# Refining a minibinder against a Caulobacteraceae nuclease domain

The starting design was a 91-residue helical minibinder that rested its first and fourth helices against the target, a Phage-Barnase-EndoU-ColicinE5/D-RelE like nuclease 3 domain-containing protein from Caulobacteraceae.

Target sequence: MAKYRPLACGPVAVAKVNEAWGLNLPPGNAYFSASAQEHAEDRHPVEFATCVANIDRILQFPEWVERSPNQRDGFALIRRVNLGKDILLVALKIKPDEQGRYIISSTYKVTPHDIETRVSKGYAKPV

Starting binder: METLKEITYKLRDLYIDLDHAVTEEVLYGMKETAEKLSARIGGMAPDAFATLFNAIDRYLKGGLSEEEKEELLENMRDALDEILDTIEENI

The two are predicted to dock like this:
């Protein structure tokens, strides 16, 4: 039995990403493969369950959007959850797969300092 | 003398920079900052520090294909994740 089941997640807030970064990303849902889930839990075991529990909220209602063109050519959606006690990030590949889905590459918690750095350096924008 | 917390924040900021721009300034900064951390806590994650230093040195040496650069960057990210997780779990 596989420990992780692939997750068909809900729609991605691409309109906010497009507006913030001047892109033309098509509408699409996110997909969180079993292997990507294993990677995320291996690196971030404490917050993995919380990230998965909130993943559709983060995807649909981000408070910050990040663009990472030079590394894995992706973007990230970031949102406060748990009454502001946690800030969670979902990283996605920019190019949809053949089924039009945005592939989640990782998810984890960030700190308020991390957000300040990302925004001040122009890597992320509030939306 | 920098505190462990200050050195850790500096490494986190450089890791964020690495995801957006792979420059010699970022790579040398990461190496210098990680050397300071290794002096304080290297015994807690020796393989991660070794992986990080080797990947940085190989990248800086040059002569790499794009595939080789991407592999080394992934090695750096994996090592940084382990170092920072070790600090969070034990500090």
């Amino acid at each position: 039995m596989a420990k992780y089941r692939p997750l068909a997640c809900g729609p991605v807030a691409v309109a906010k990403v497009n507006e913030a970064w001047g892109l033309n990303l098509p509408p699409g849902n996110a997909y969180f493969s079993a292997s990507a889930q294993e990677h995320a839990e291996d690196r971030h075991p404490v917050e993995f369950a919380t990230c998965v529990a909130n993943i559709d909220r983060i995807l649909q209602f981000p408070e910050w959007v990040e663009r990472s063109p030079n590394q894995r050519d992706g973007f990230a959606l970031i949102r406060r959850v748990n009454l502001g006690k946690d800030i969670l990030l979902v990283a996605l590949k920019i190019k949809p797969d053949e089924q039009g889905r945005y592939i989640i590459s990782s998810t984890y918690k960030v700190t308020p300092h991390d957000i300040e750095t990302r925004v001040s350096k122009g890597y992320a924008k509030p939306v | 003398m920098e505190t462990l917390k200050e050195i850790t924040y500096k490494l986190r900021d450089l890791y964020i920079d690495l995801d957006h721009a792979v420059t010699e300034e970022v790579l040398y900064g990461m190496k210098e900052t990680a050397e300071k951390l290794s002096a304080r806590i290297g015994g807690m994650a020796p393989d991660a520090f070794a992986t990080l230093f080797n990947a940085i040195d190989r990248y800086l040496k040059g002569g790499l294909s794009e595939e080789e650069k991407e592999e080394l960057l992934e090695n750096m990210r994996d090592a940084l994740d382990e170092i920072l997780d070790t600090i969070e779990e034990n500090i």

On the binder's first helix, Tyr9, Asp13, Ile16 and Asp17 followed the target's surface from His113 to Tyr123, while binder His20 reached target Glu66. On the fourth helix, Glu74 and Arg77 met target Arg72. All structures and binding outcomes here came from computation, and none was measured.

Each round made replacements in the baseline, the best binder up to that point.

## Round 1: His20Leu

His20Leu replaced a ring that hydrogen-bonded to target Glu66 and lay against Ser68 and Tyr123. The result was a predicted loss. The variant could not be placed reliably on the target, so one could only infer that leucine was a poor substitute for the flat ring.

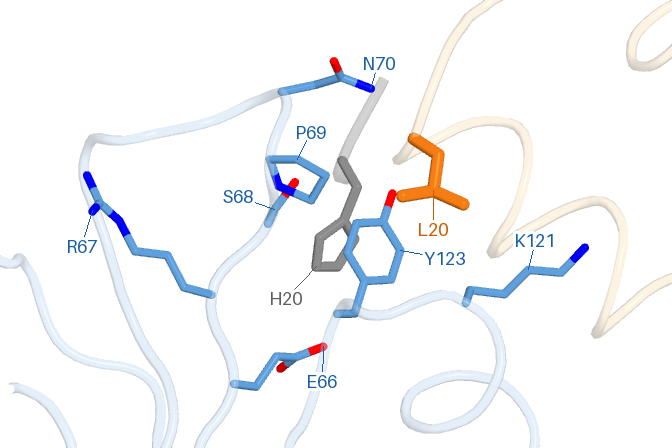
His20Leu near target Glu66, Ser68 and Tyr123, with the old side chain gray, the new one orange and target residues blue. Each close-up shows one of several predicted models, with close polar atoms joined by dashes; the text follows the consensus of the predictions, so the two can differ.

## Round 2: Leu18Arg and Asp85Glu

Leu18Arg and Asp85Glu changed residues that only grazed target Gln71 and Arg43, respectively. Together they brought a predicted loss. No dependable complex emerged, and those faint original contacts did not explain why.

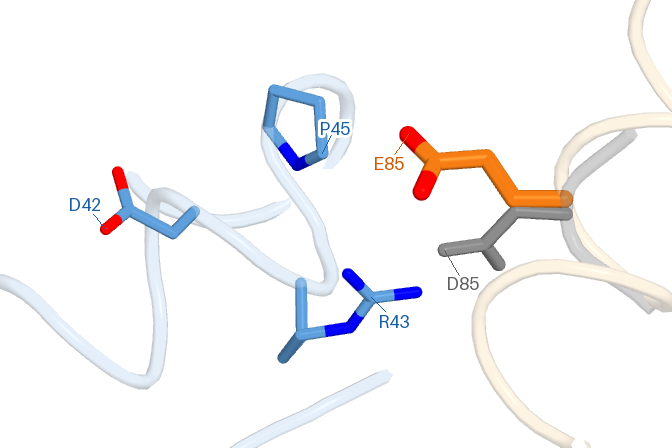
Asp85Glu, overlaid on the baseline pose, near target Arg43 and Pro45.

## Round 3: Asp13Glu and Glu74Arg

Asp13Glu lengthened a side chain hydrogen-bonded to target His113 and Thr117, while Glu74Arg reversed a charge paired with target Arg72. A predicted loss followed, with the binder's position uncertain. Either mismatched hydrogen-bond geometry or repulsion between arginines could have contributed.

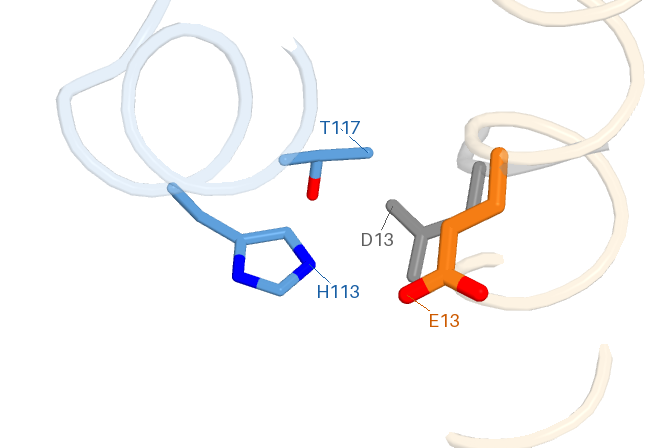
Asp13Glu beside target His113 and Thr117.

## Round 4: Asp17Pro and Asp85Val

Asp17Pro replaced the partner of target Lys121 in a salt bridge and of Tyr123 in a hydrogen bond. Asp85Val changed a marginal contact with target Arg43. The pair gave a predicted loss and no trustworthy pose. Proline was a plausible cause, since it lacks the acid group and disrupts helices.

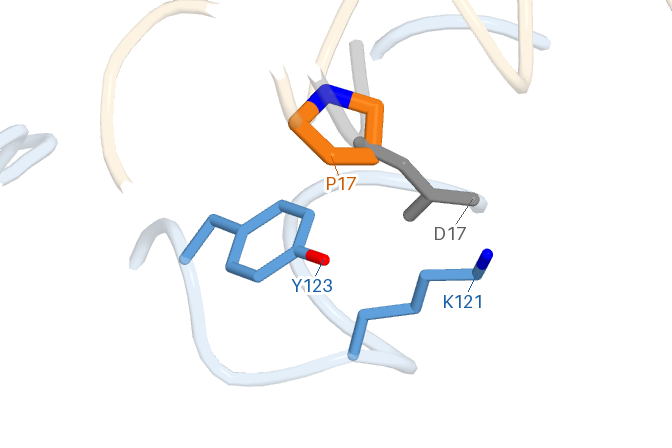
Asp17Pro, overlaid on the baseline pose, beside target Lys121 and Tyr123.

## Round 5: Ile16Tyr and Arg77Pro

Ile16Tyr enlarged a residue nestled among target Asp114, Thr117, Arg118 and Tyr123, and Arg77Pro replaced one leaning on target Arg72. This was a predicted loss, with no clear binding arrangement. Tyrosine may have crowded its site, or proline may have distorted the fourth helix.

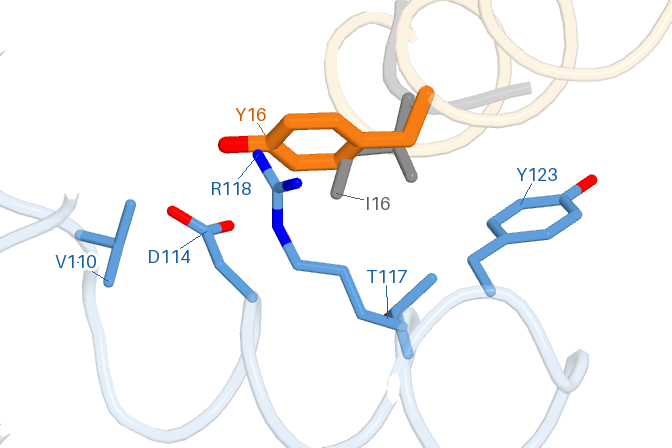
Ile16Tyr, overlaid on the baseline pose, among target Asp114, Thr117, Arg118 and Tyr123.

## Round 6: Asp19Gln and His20Ile

Asp19Gln altered a light contact with target Ser68 and Gln71, while His20Ile removed the ring beside target Glu66 and Tyr123. The variant showed a predicted loss and could not be positioned with confidence. Branched isoleucine perhaps fitted the ring's site poorly, though the two replacements were not separated.

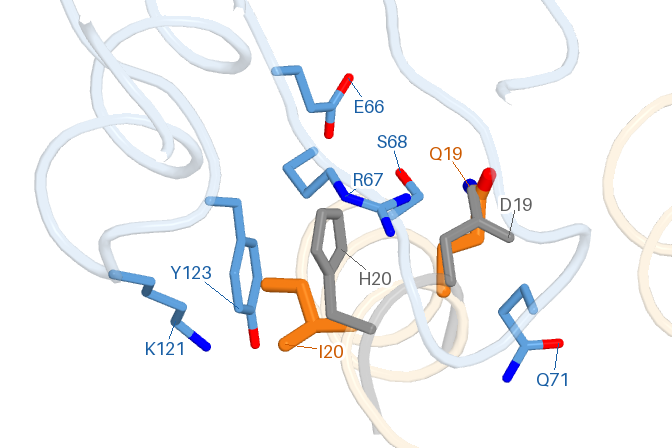
His20Ile and Asp19Gln, overlaid on the baseline pose, near target Glu66, Ser68, Gln71 and Tyr123.

## Round 7: Asp19Thr and His20Tyr

Asp19Thr and His20Tyr changed the same two residues, facing target Ser68, Gln71, Glu66 and Tyr123. The prediction was essentially unchanged, and the starting design remained the baseline.

Tyr20 lay against target Arg67, Pro69 and Tyr123, while Thr19 made only glancing contacts. Binder Glu70 gained a salt bridge to target Arg72 and binder Asp78 settled against target Arg43, but binder Asp13 lost both hydrogen bonds. These shifts may have cancelled out, and another aromatic ring appeared tolerable at position 20.

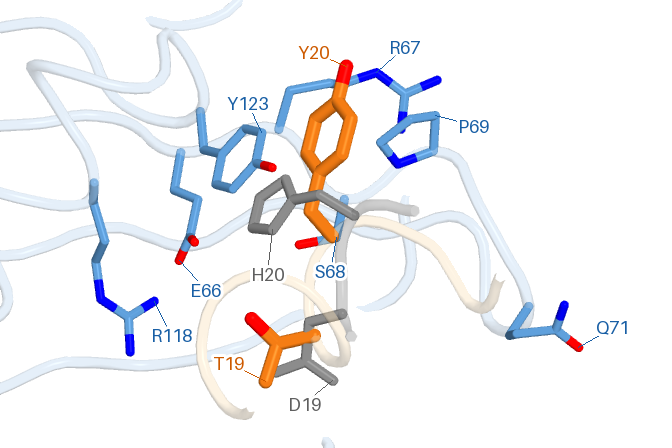
His20Tyr and Asp19Thr near target Glu66, Arg67, Pro69 and Tyr123.

## Round 8: Asp78Ala

Asp78Ala trimmed a fourth-helix acid that scarcely reached target Arg43. It produced a predicted gain and was carried forward.

Ala78 sat against Arg43. On the binder's first helix, Arg12 gained a salt bridge to target Asp114, and Asp13 now pressed against target Thr117. A small, helix-favoring side chain may have let the whole binder seat more closely.

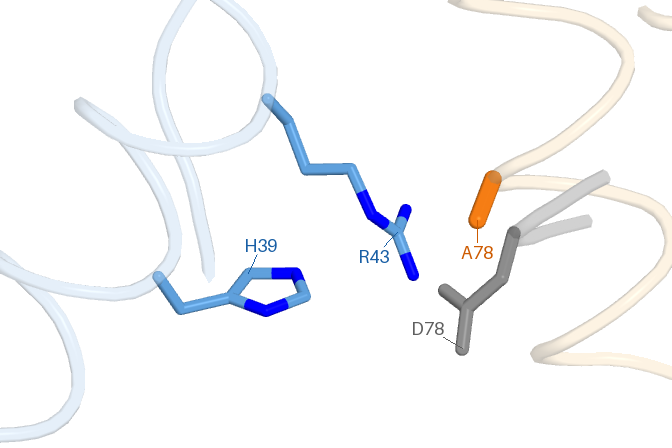
Asp78Ala beside target His39 and Arg43.

## Round 9: Asp17Gln and Ala21Thr

Asp17Gln neutralized the acid that engaged target Lys121 and Tyr123, and Ala21Thr enlarged a loop residue brushing target Asn70. Against the new baseline, the predicted loss was large. No reliable pose was found, but glutamine could not have kept the salt bridge, which suggested that the charge mattered.

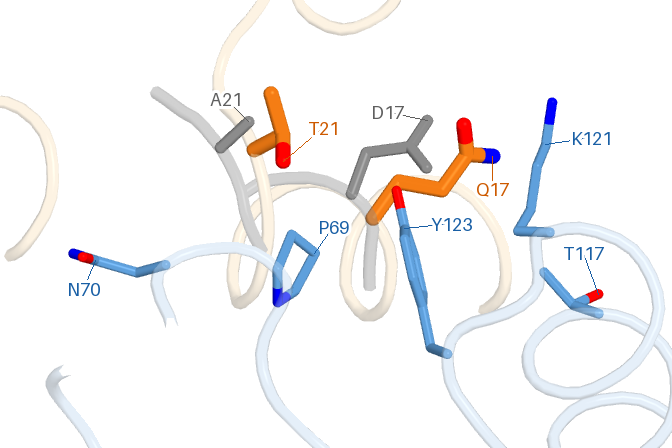
Asp17Gln and Ala21Thr near target Asn70, Lys121 and Tyr123.

## Round 10: His20Asn and Asp81Ile

His20Asn replaced the ring, now hydrogen-bonded to both target Glu66 and the Arg67 backbone. Asp81Ile removed an acid that formed a salt bridge with target Arg43. A large predicted loss resulted, leaving the complex poorly defined. Both helices may have lost an anchor at once.

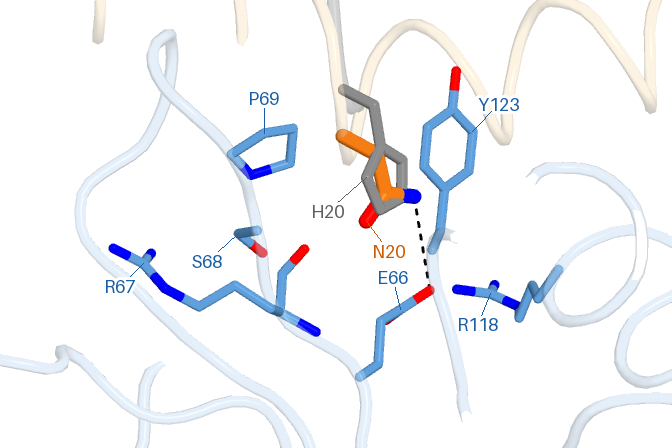
His20Asn near target Glu66, Arg67 and Tyr123.

## Round 11: His20Ile

His20Ile, this time alone, changed the residue touching target Glu66, Arg67 and Tyr123. It caused a large predicted loss, with no credible placement. This isolated the importance of position 20, probably because isoleucine offered neither a flat ring nor side-chain hydrogen bonds.

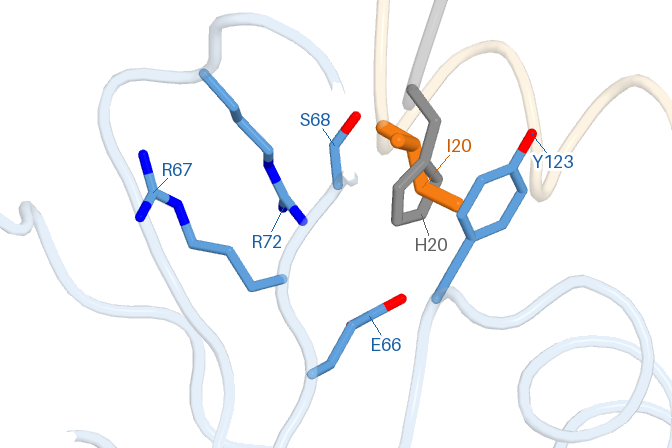
His20Ile beside target Glu66, Arg67 and Tyr123.

## Round 12: Tyr9Asn and His20Ser

Tyr9Asn shortened a residue resting on target His113, and His20Ser shrank the one between target Glu66 and Tyr123. The outcome was a large predicted loss, and the pose was unresolved. Serine was likely too small to fill the ring's place, though its effect was not isolated.

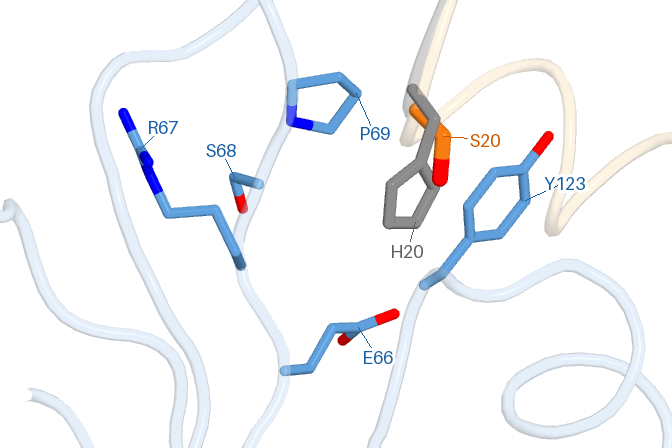
His20Ser near target Glu66, Ser68 and Tyr123.

## Round 13: Val22Ile and Ala78Asp

Val22Ile enlarged a loop residue lying against target Gln71, while Ala78Asp restored the acid where alanine met target Arg43. The combination registered a predicted loss, so Ala78 stayed.

Ile22 contacted target Asn70 instead, and Asp78 formed a salt bridge with Arg43, but binder Asp13 lost its packing against target Thr117. As in round 8, close seating seemed more valuable than an acid at position 78, although Ile22 may have shared responsibility.

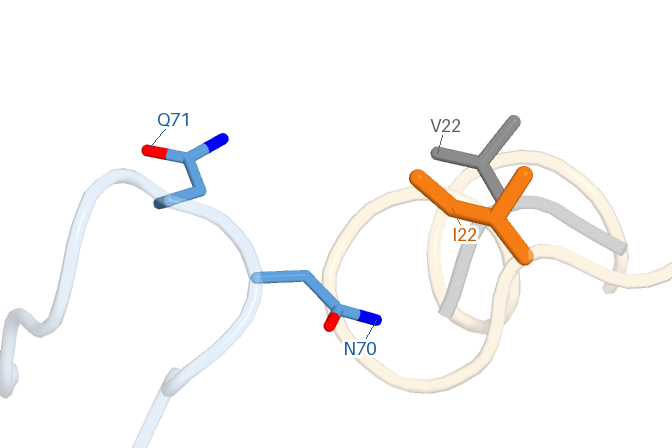
Val22Ile beside target Asn70 and Gln71.

## Round 14: Tyr9Asn and Asp85Arg

Tyr9Asn replaced the ring on target His113, and Asp85Arg reversed a charge at the fringe of target Arg43. They delivered a large predicted gain, and both entered the baseline.

Asn9 still touched His113. Arg85 hydrogen-bonded to the target's Arg43 backbone and lay against Pro45. Binder Asp81 also gained contact with target His44, and binder Glu88 formed a salt bridge with target Lys109. Arginine's long reach and hydrogen-bond donors offered a likely explanation, but this round alone could not divide the credit.

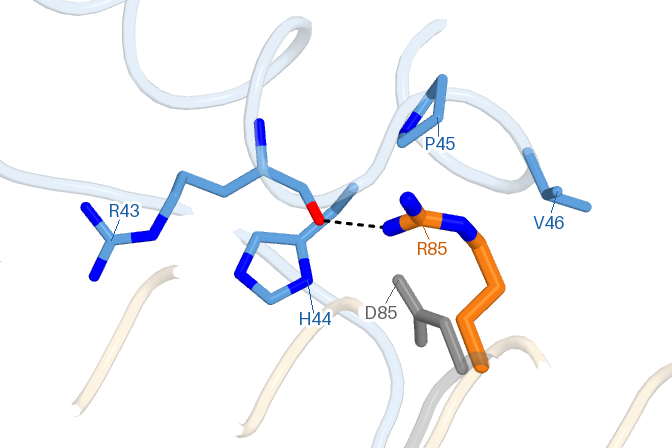
Asp85Arg near target Arg43, His44, Pro45 and Val46.

## Round 15: Arg85Glu

Arg85Glu put an acid in place of the arginine touching the target's Arg43 backbone and Pro45. The predicted loss was large, and arginine was retained.

Glu85 only skimmed target Arg43, Pro45 and Val46. A carboxylate cannot donate a hydrogen bond to a backbone carbonyl, which probably explained part of the loss. Since Asn9 was unchanged, Arg85 evidently mattered in its own right.

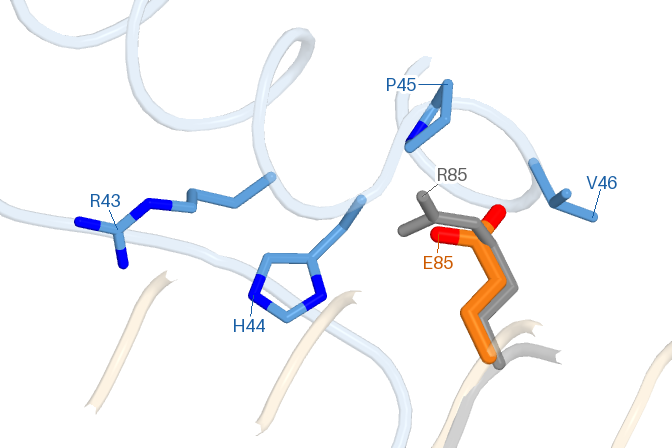
Arg85Glu near target Arg43, Pro45 and Val46.

## Round 16: Arg77Gln and Glu89Gln

Arg77Gln neutralized a residue that hydrogen-bonded to target Gln71 but sat close to the positive Arg72. Glu89Gln altered a slight contact with target Val46. A predicted gain followed, and both replacements were kept.

Gln77 lightly touched target Arg43 and Arg72, and Gln89 stayed at the edge of Val46. Relief of repulsion between the arginines was a plausible reason, though neither replacement was tested alone.

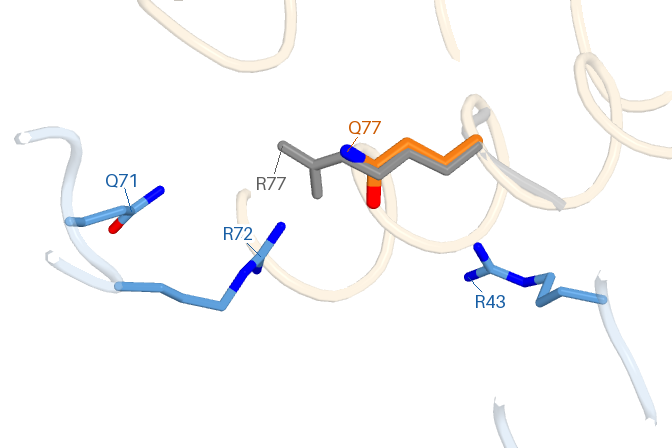
Arg77Gln near target Arg43, Gln71 and Arg72.

## The best design and what the target favored

The round 16 design was the best overall, a large predicted gain over the start. It carried Tyr9Asn, Arg77Gln, Asp78Ala, Asp85Arg and Glu89Gln, and its interface was modelled with confidence.

Final binder: METLKEITNKLRDLYIDLDHAVTEEVLYGMKETAEKLSARIGGMAPDAFATLFNAIDRYLKGGLSEEEKEELLENMQAALDEILRTIEQNI

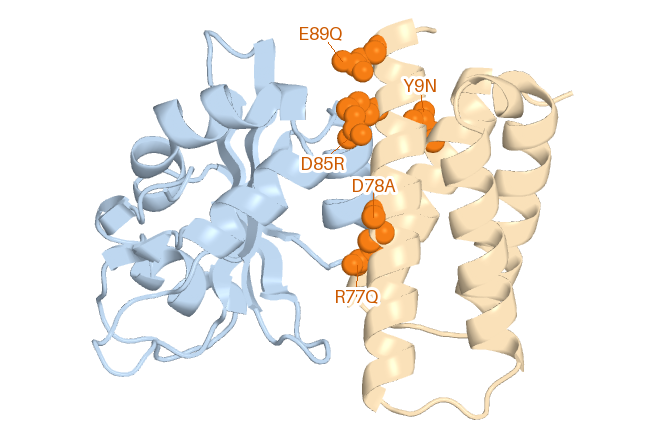
The final complex, with the target pale blue, the binder pale orange and side chains that differ from the start as orange spheres.

On the binder's first helix, the predictions favored keeping histidine at 20 against target Glu66, Arg67 and Tyr123. They also supported, through paired replacements only, a compact hydrophobic Ile16, a short Asp13 for target His113 and Thr117, and an acidic Asp17 for target Lys121. Binder Arg12 paired with target Asp114, and position 9 did not need a ring.

On the fourth helix, the predictions favored surrounding target Arg43 with a small alanine at 78, acids at 74 and 81, and an arginine at 85 reaching its backbone. Near target Arg72, the best design placed acidic Glu70 and neutral Gln77.

The clearest things to avoid, by these predictions, were non-aromatic residues at binder position 20 and an acid at 85. More tentatively, they argued against an acid at 78, positive charge facing target Arg72, and proline within either contact helix.